# Substitutions in an antibody Fv against ribosomal protein bL21

The target is bL21, a protein of the large ribosomal subunit, from the Microgenomates group of bacteria.

Target sequence: MKYAVMAISGSQYLVEESKQYTVDRLKAKEGDKLNSNQVLLIVDDKSVKIGQPLVKDAKIEYKVIKHYKGKKLRVFTYKAKSRYRRRIGFRPYLTDIQILKISTATKAKK

Starting Fv sequence: VH: EVQLQQSGAELVKPGASVKLSCTASGFGITYQLIHWVKQRPEQGLEWIGRILPAYNLIKYDPKFQGKATITADTSSNAAYLQLSSLTSEDTAVYFCARNEDARLYWGQGTLVTVSS VL: DIVLTQSPASLAVSLGQRATISCRASESLVDEGEKDLHWYQQKPGQPPKLLIYRASNLESGIPTRFSGSGSRTDFTLTINPVEADDVATYYCQQSKSSPWAFGGGTKLEIK

Predicted complex (target, then binder):
Amino acid sequence: MKYAVMAISGSQYLVEESKQYTVDRLKAKEGDKLNSNQVLLIVDDKSVKIGQPLVKDAKIEYKVIKHYKGKKLRVFTYKAKSRYRRRIGFRPYLTDIQILKISTATKAKK
Amino acid sequence: EVQLQQSGAELVKPGASVKLSCTASGFGITYQLIHWVKQRPEQGLEWIGRILPAYNLIKYDPKFQGKATITADTSSNAAYLQLSSLTSEDTAVYFCARNEDARLYWGQGTLVTVSS
Amino acid sequence: DIVLTQSPASLAVSLGQRATISCRASESLVDEGEKDLHWYQQKPGQPPKLLIYRASNLESGIPTRFSGSGSRTDFTLTINPVEADDVATYYCQQSKSSPWAFGGGTKLEIK
Repeated sequence: MKYAVMAISGSQYLVEESKQYTVDRLKAKEGDKLNSNQVLLIVDDKSVKIGQPLVKDAKIEYKVIKHYKGKKLRVFTYKAKSRYRRRIGFRPYLTDIQILKISTATKAKK
Repeated sequence: EVQLQQSGAELVKPGASVKLSCTASGFGITYQLIHWVKQRPEQGLEWIGRILPAYNLIKYDPKFQGKATITADTSSNAAYLQLSSLTSEDTAVYFCARNEDARLYWGQGTLVTVSS
Repeated sequence: DIVLTQSPASLAVSLGQRATISCRASESLVDEGEKDLHWYQQKPGQPPKLLIYRASNLESGIPTRFSGSGSRTDFTLTINPVEADDVATYYCQQSKSSPWAFGGGTKLEIK
């Protein structure tokens, strides 16, 4: 089982293979499979590889699942109108991704 | 000198909890895998689990889920093993070990004796 | 879960002779071209000490009379010649997948 810290959409995420994550909106199309080399750390059952700042020859393959706007945020207060108006209509733009594979190049194949 | 120093022996009552410490010197634990291993008297070695302190990534052998809790404190450069609801089956020496590319380098062990 | 079976459980060997300890895994221990099997020595009252890593690599500071070999599921630790300082219990350990597993141990004695 592998975990990695990846940088994507301006943030860092601790991810593992086959899991889905919600990130800030990406420009890629739904269904796209993409690779990222923005890998800061990889950990598995036997080792930790720390990037300096990136882990050498690392990549994360992921699939874009869907794009959407997040839920509206509502804040209740004893003076609801003033607080409610300040919060009304806020919805973040989001993308769900699925991590397919976390890998590094091994030293010269065999 | 790279070392793991474990806390002293414990004599505890059934049903209680105990928290064992493993303090590193000569290296920082933040980005190191620290393992815990149990050895009952005159028996073999059982892997309990391990932690990566930087991201609090913890893995347990399923048979220790609910019995063992692994934590770490990077400011004190120490890892901890807490054992709950102690029984005679928990009487053992508990080792911590640092992991260097799957190679284990062990602390001296802590004897826990569960006795009424 | 990977099971490691060591044999024999105990072994009595005369000084100067060869000791051979076997470790068999329930599945292949090859991972990315490496054999994820290690050997440890444990003397009474002491923590385990690494002897051999990744099947055949001698740990720094360990005498060359210790050696390891094996492939996929069948691994061997050899001590030749056996010396008095070798009285201990020997464990194999796999690091291919969690939960990590140890063999049941082999107790070496001098006749």

The site combines a hydrophobic surface on the target's strands (Y3, V5, L14, L41, V43, V48 and I50) with a loop carrying D45 and K46. Initially, heavy-chain CDRs H1 and H2 cover the strands, while H3 and the light chain surround the loop.

All structures and binding changes here are computed, not observed. Binder residues carry H: or L: for heavy or light chain, and target residues have no prefix. Numbering runs sequentially along each chain rather than following an antibody scheme. Each candidate is built on, and compared with, the template: the best design so far.

## 1. Candidate H:Y55->F

Would H:Y55->F bind the target better or worse than the starting design?

Prediction: Better. In CDR-H2, H:Y55 rests against V5 and L41. Phenylalanine keeps those contacts and also reaches L14. Removing the hydroxyl probably lets the ring settle among these nonpolar side chains, which offer it no hydrogen-bond partner. This candidate becomes the template.

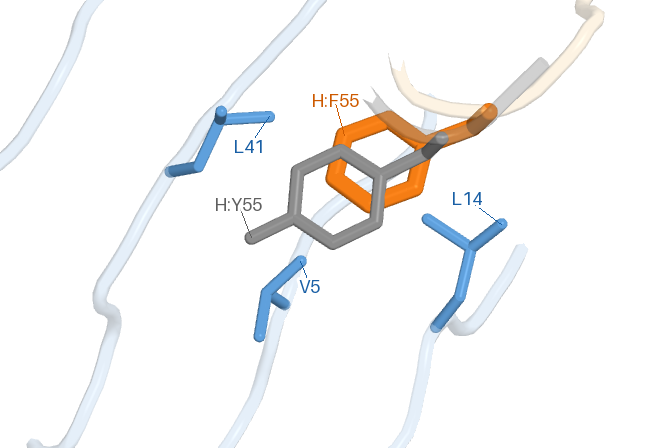
H:Y55->F beside V5, L14 and L41, with the old side chain gray, the new one orange and target residues blue. Here and below, any dashes link polar atoms that lie close in one sampled model; the text goes by what most predictions agree on, which may be fewer bonds.

## 2. Candidate L:G33->E

Does L:G33->E strengthen or weaken the complex?

Prediction: Neither. This CDR-L1 glycine has no lasting contact with the target, and glutamate only grazes K109. Opposite charges can attract, but a fleeting, probably solvent-exposed encounter seems to be worth little. The template stays.

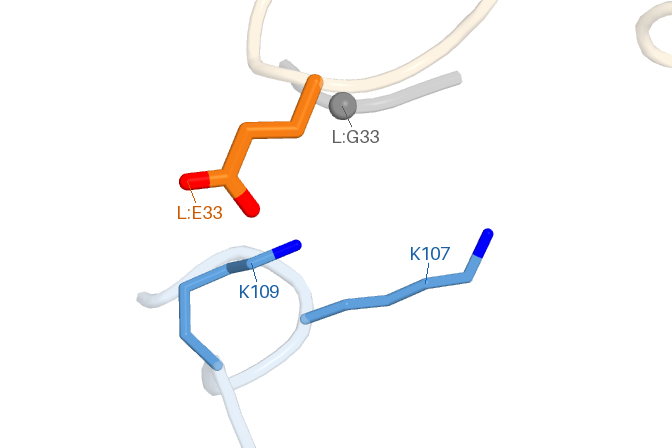
L:G33->E with target residues K107 and K109.

## 3. Candidate H:N99->I/L:R54->D

Is H:N99->I/L:R54->D tolerated without loss of affinity?

Prediction: No, affinity falls. H:N99 in CDR-H3 hydrogen-bonds to the K46 backbone, whereas isoleucine can only lean against that residue. In CDR-L2, aspartate removes the positive charge of L:R54 near K46 but finds no steady partner. Elsewhere, H:L52 loses V48, while D45 gains a salt bridge with H:K59 and contacts with H:L33 and L:W100.

The lost hydrogen bond is a plausible cause, though the two substitutions cannot be judged separately. Neither is kept.

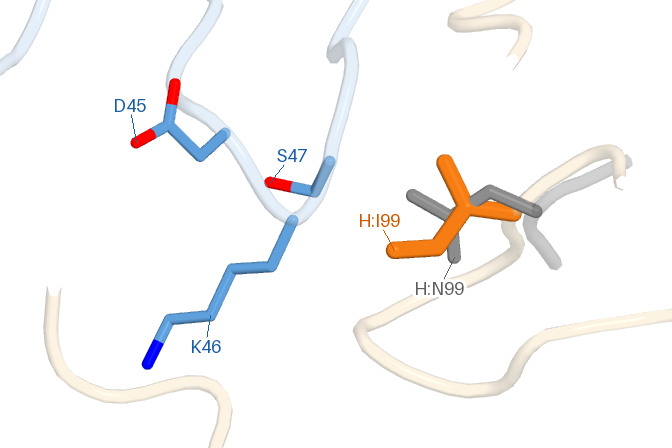
H:N99->I with target residues D45, K46 and S47.

## 4. Candidate H:L52->F

Would H:L52->F bind better or worse than the template?

Prediction: Better. H:L52 in CDR-H2 lies against V43 and V48. Phenylalanine holds both and extends to L41, which H:F55 also touches. The broader ring likely buries more of the hydrophobic strand surface. This candidate becomes the template.

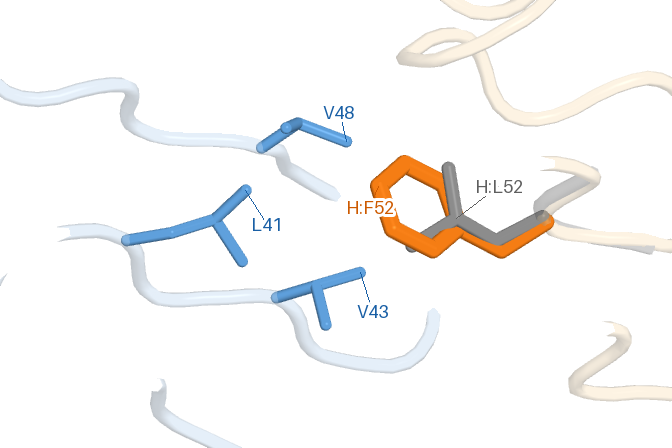
H:L52->F with target residues L41, V43 and V48.

## 5. Candidate L:W100->R

Does L:W100->R make the complex stronger or weaker?

Prediction: Neither. The CDR-L3 tryptophan sits against K46. Arginine only brushes D45 and K46, while L:S95 comes into contact with the lysine. A long side chain may fill enough of the same space to compensate, although its charge forms no salt bridge with D45. The template keeps tryptophan.

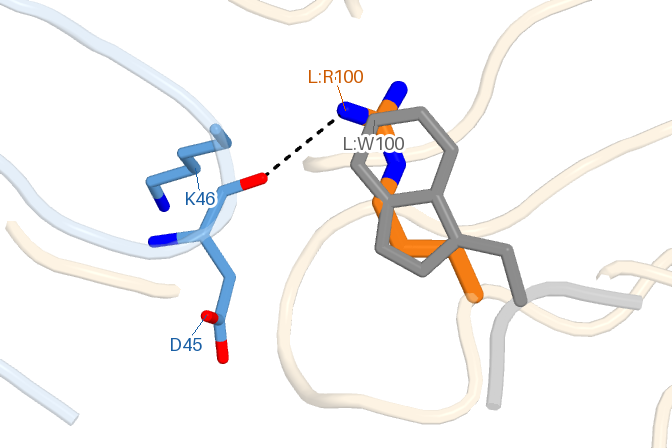
L:W100->R with target residues D45 and K46.

## 6. Candidate H:F52->V

Can the Fv accept H:F52->V without losing affinity?

Prediction: No, affinity is lost. Phenylalanine spans L41, V43 and V48, but valine reaches only V48. H:F55 picks up V43, evidently without making up the difference. Hydrophobic character alone seems insufficient here, as the side chain also needs reach. Phenylalanine stays.

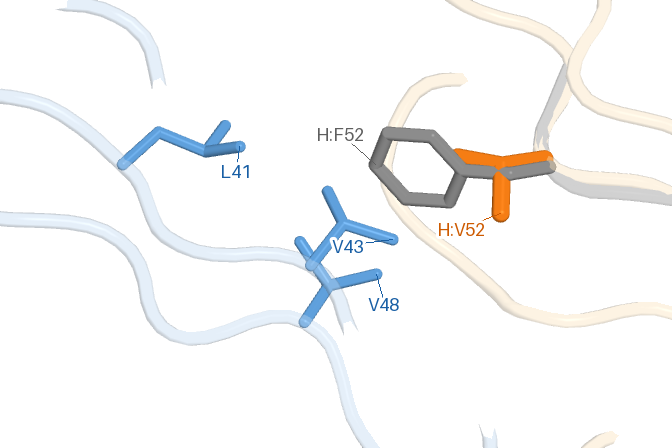
H:F52->V with target residues L41, V43 and V48.

## 7. Candidate H:Q32->Y/L:S95->L

Would H:Q32->Y/L:S95->L bind more or less tightly than the template?

Prediction: More tightly. Position H:32 in CDR-H1 has no steady target contact as either residue, and L:95 in CDR-L3 only skims K46 before and after. Elsewhere, H:K59 gains a salt bridge with D45, L:E32 loses its bridge with K2, and H:L33 and L:D36 stop packing against K46.

These contacts do not clearly explain the gain. The larger side chains might support the binding loops, but neither can be credited alone. Both enter the template.

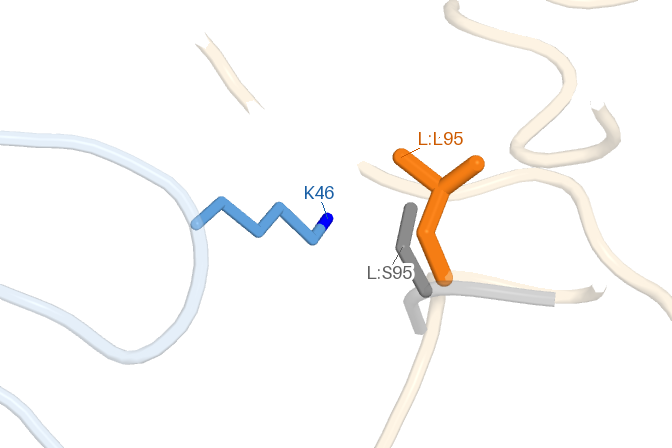
L:S95->L with target residue K46.

## 8. Candidate L:W100->A

Does L:W100->A strengthen or weaken the complex?

Prediction: It weakens it. Alanine loses tryptophan's contact with K46, and the H:K59 salt bridge with D45 also disappears. H:L33 returns to K46, L:E32 to K2, and L:S98 hydrogen-bonds to D45, but these do not compensate. Since arginine is tolerated, the likely problem is lost bulk beside the target loop. The template is unchanged.

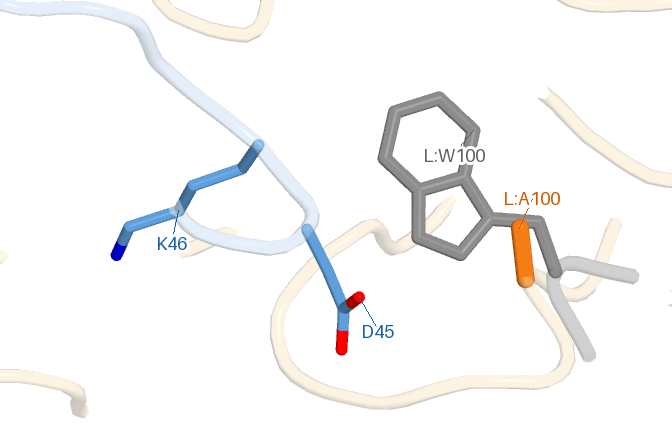
L:W100->A with target residues D45 and K46.

## 9. Candidate L:W100->R

Is L:W100->R tolerated without loss of affinity, now that the template carries H:Y32 and L:L95?

Prediction: Yes, with affinity about unchanged. Arginine gives up tryptophan's contact with K46 and just grazes D45. Repeating the earlier result on this template suggests that size matters more here than an aromatic ring against the lysine. With no gain, tryptophan stays.

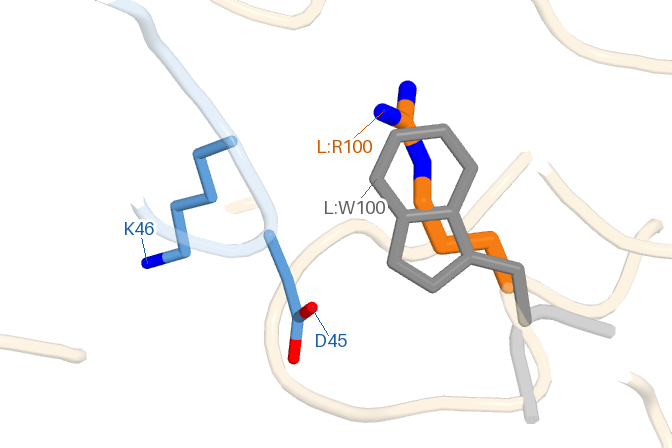
L:W100->R with target residues D45 and K46.

## 10. Candidate H:F52->I

Would H:F52->I bind better or worse than the template?

Prediction: Much worse. Isoleucine retains V43 but loses L41 and V48. H:L33 also loses V48 and touches D45 instead, and L:R54 comes near the like-charged K46.

Leucine, valine and isoleucine all miss L41, suggesting that the ring's span matters. Valine and isoleucine also branch close to the backbone, which may fit poorly. The wider disturbance could explain why this loss is so large. The substitution is dropped.

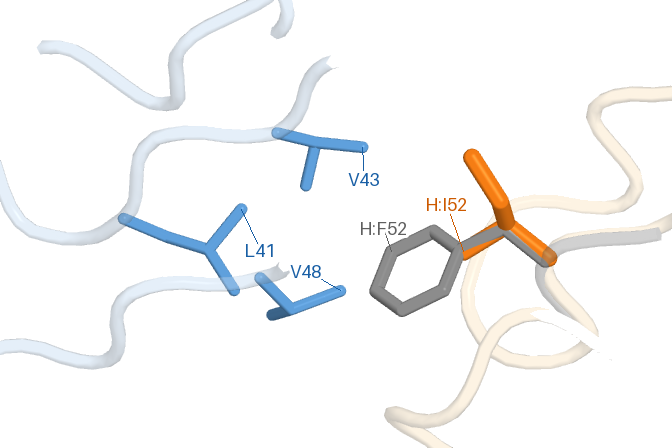
H:F52->I with target residues L41, V43 and V48.

## 11. Candidate H:I58->L

Does H:I58->L tighten or loosen binding?

Prediction: Neither. Although H:58 belongs to CDR-H2, neither side chain makes steady contact with the target. Exchanging similar hydrophobic residues away from the contact surface apparently changes little. The template keeps isoleucine.

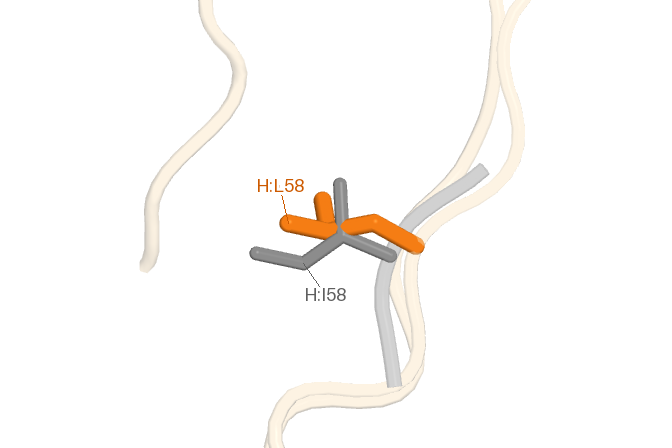
H:I58->L, with no target residue close enough to be drawn.

## 12. Candidate L:L95->I

Is affinity preserved with L:L95->I?

Prediction: Yes, it stays about the same. Both residues touch K46 only lightly. L:R54 moves near that lysine with no evident net penalty. Such marginal contact probably leaves the target insensitive to how this side chain branches. Leucine remains in the template.

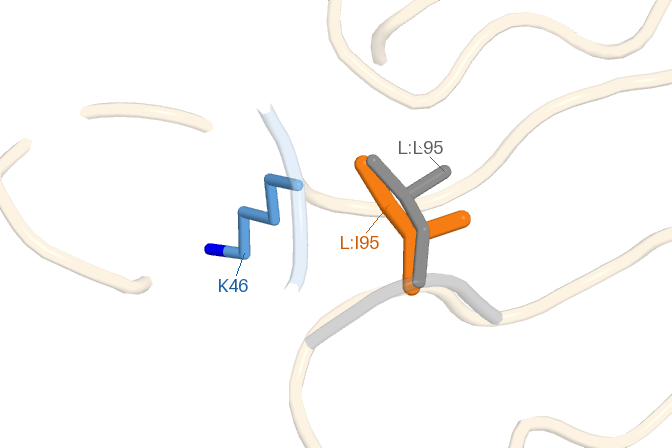
L:L95->I with target residue K46.

## 13. Candidate H:N99->D/L:S98->D

Would H:N99->D/L:S98->D bind better or worse than the template?

Prediction: Much worse. In the template, H:N99 hydrogen-bonds to the K46 backbone and L:S98 in CDR-L3 lightly touches D45. The candidate has no reliably modelled binding arrangement, so its contacts are unknown.

Aspartate lacks asparagine's hydrogen-bond donor, and at L:98 it could repel D45. The acidic L:D31 and L:D36 already serve K46, so more negative charge may be unwelcome. Either substitution, or both, could be responsible, and neither is kept.

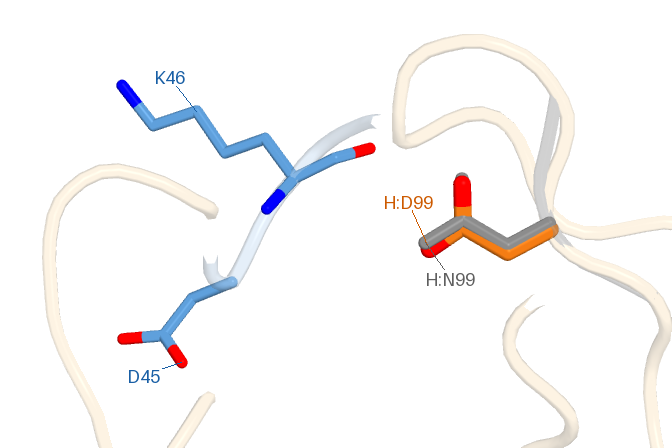
H:N99->D laid onto the template's pose, with target residues D45 and K46.

## 14. Candidate L:W100->P

Does L:W100->P strengthen or weaken the complex?

Prediction: It weakens it. Proline loses the K46 contact and makes no steady replacement. Like alanine, it probably leaves empty the space that tryptophan or arginine fills, and it may also constrain the CDR-L3 backbone. Tryptophan stays.

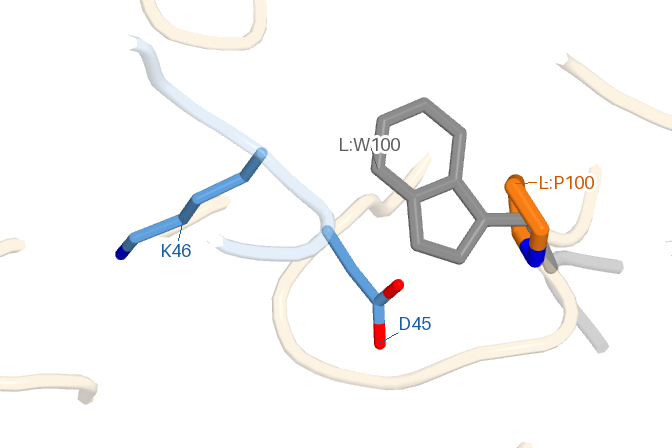
L:W100->P with target residues D45 and K46.

## 15. Candidate L:S98->T

Is L:S98->T tolerated without loss of affinity?

Prediction: Yes, affinity is essentially unchanged. Serine only brushes D45, whereas threonine packs against it. An extra methyl group beside a charged residue probably gains little from burial. The template keeps serine.

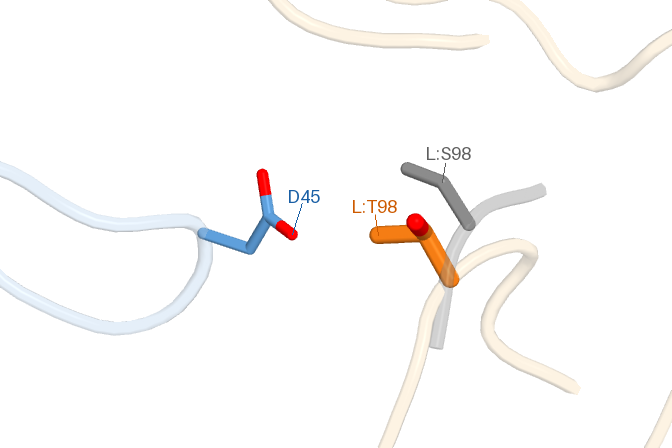
L:S98->T with target residue D45.

## The resulting design

The best design is candidate 7, which carries H:Q32->Y/H:L52->F/H:Y55->F/L:S95->L. It is predicted to bind far better than the starting Fv, and its interface is modelled with confidence.

Final Fv sequence: VH: EVQLQQSGAELVKPGASVKLSCTASGFGITYYLIHWVKQRPEQGLEWIGRIFPAFNLIKYDPKFQGKATITADTSSNAAYLQLSSLTSEDTAVYFCARNEDARLYWGQGTLVTVSS VL: DIVLTQSPASLAVSLGQRATISCRASESLVDEGEKDLHWYQQKPGQPPKLLIYRASNLESGIPTRFSGSGSRTDFTLTINPVEADDVATYYCQQLKSSPWAFGGGTKLEIK

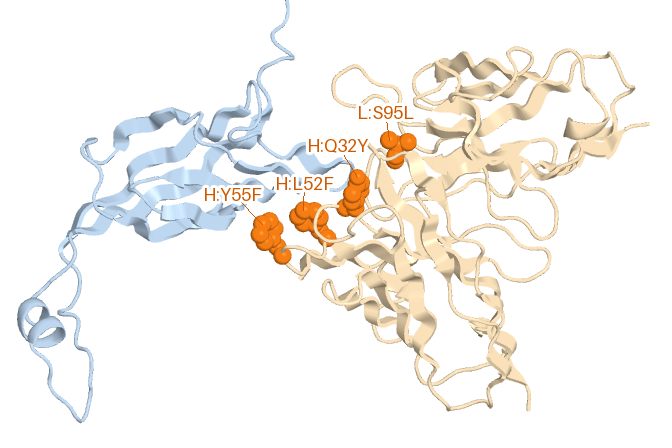
The final complex, with the target pale blue, the binder pale orange and side chains that differ from the start as orange spheres.

## What bL21 wants from a binder

On the strands, the predictions favor broad, nonpolar aromatic side chains. H:F52 covers L41, V43 and V48, while H:F55 covers V5, L14 and L41. Around them, H:Y31 meets L41 and I50, H:L33 meets S47 and V48, and H:L57 meets Y3. Smaller aliphatic residues at H:52, especially isoleucine, and a hydroxyl on the H:55 ring are disfavored.

At the loop, the modelled interface pairs each charge with its opposite: L:D31 and L:D36 with K46, and H:R50 and H:K59 with D45. H:N99 and the backbone of H:A102 hydrogen-bond to the K46 backbone. Keeping H:N99 looks prudent, although it is only ever replaced alongside another residue, and aspartates at H:99 and L:98 together are strongly disfavored.

At L:100, the predictions favor a large side chain, tryptophan or arginine, over alanine or proline. H:Y32 and L:L95 help as a pair, for reasons that remain unclear. The substitutions L:G33->E, H:I58->L, L:L95->I and L:S98->T are tolerated but bring no predicted gain.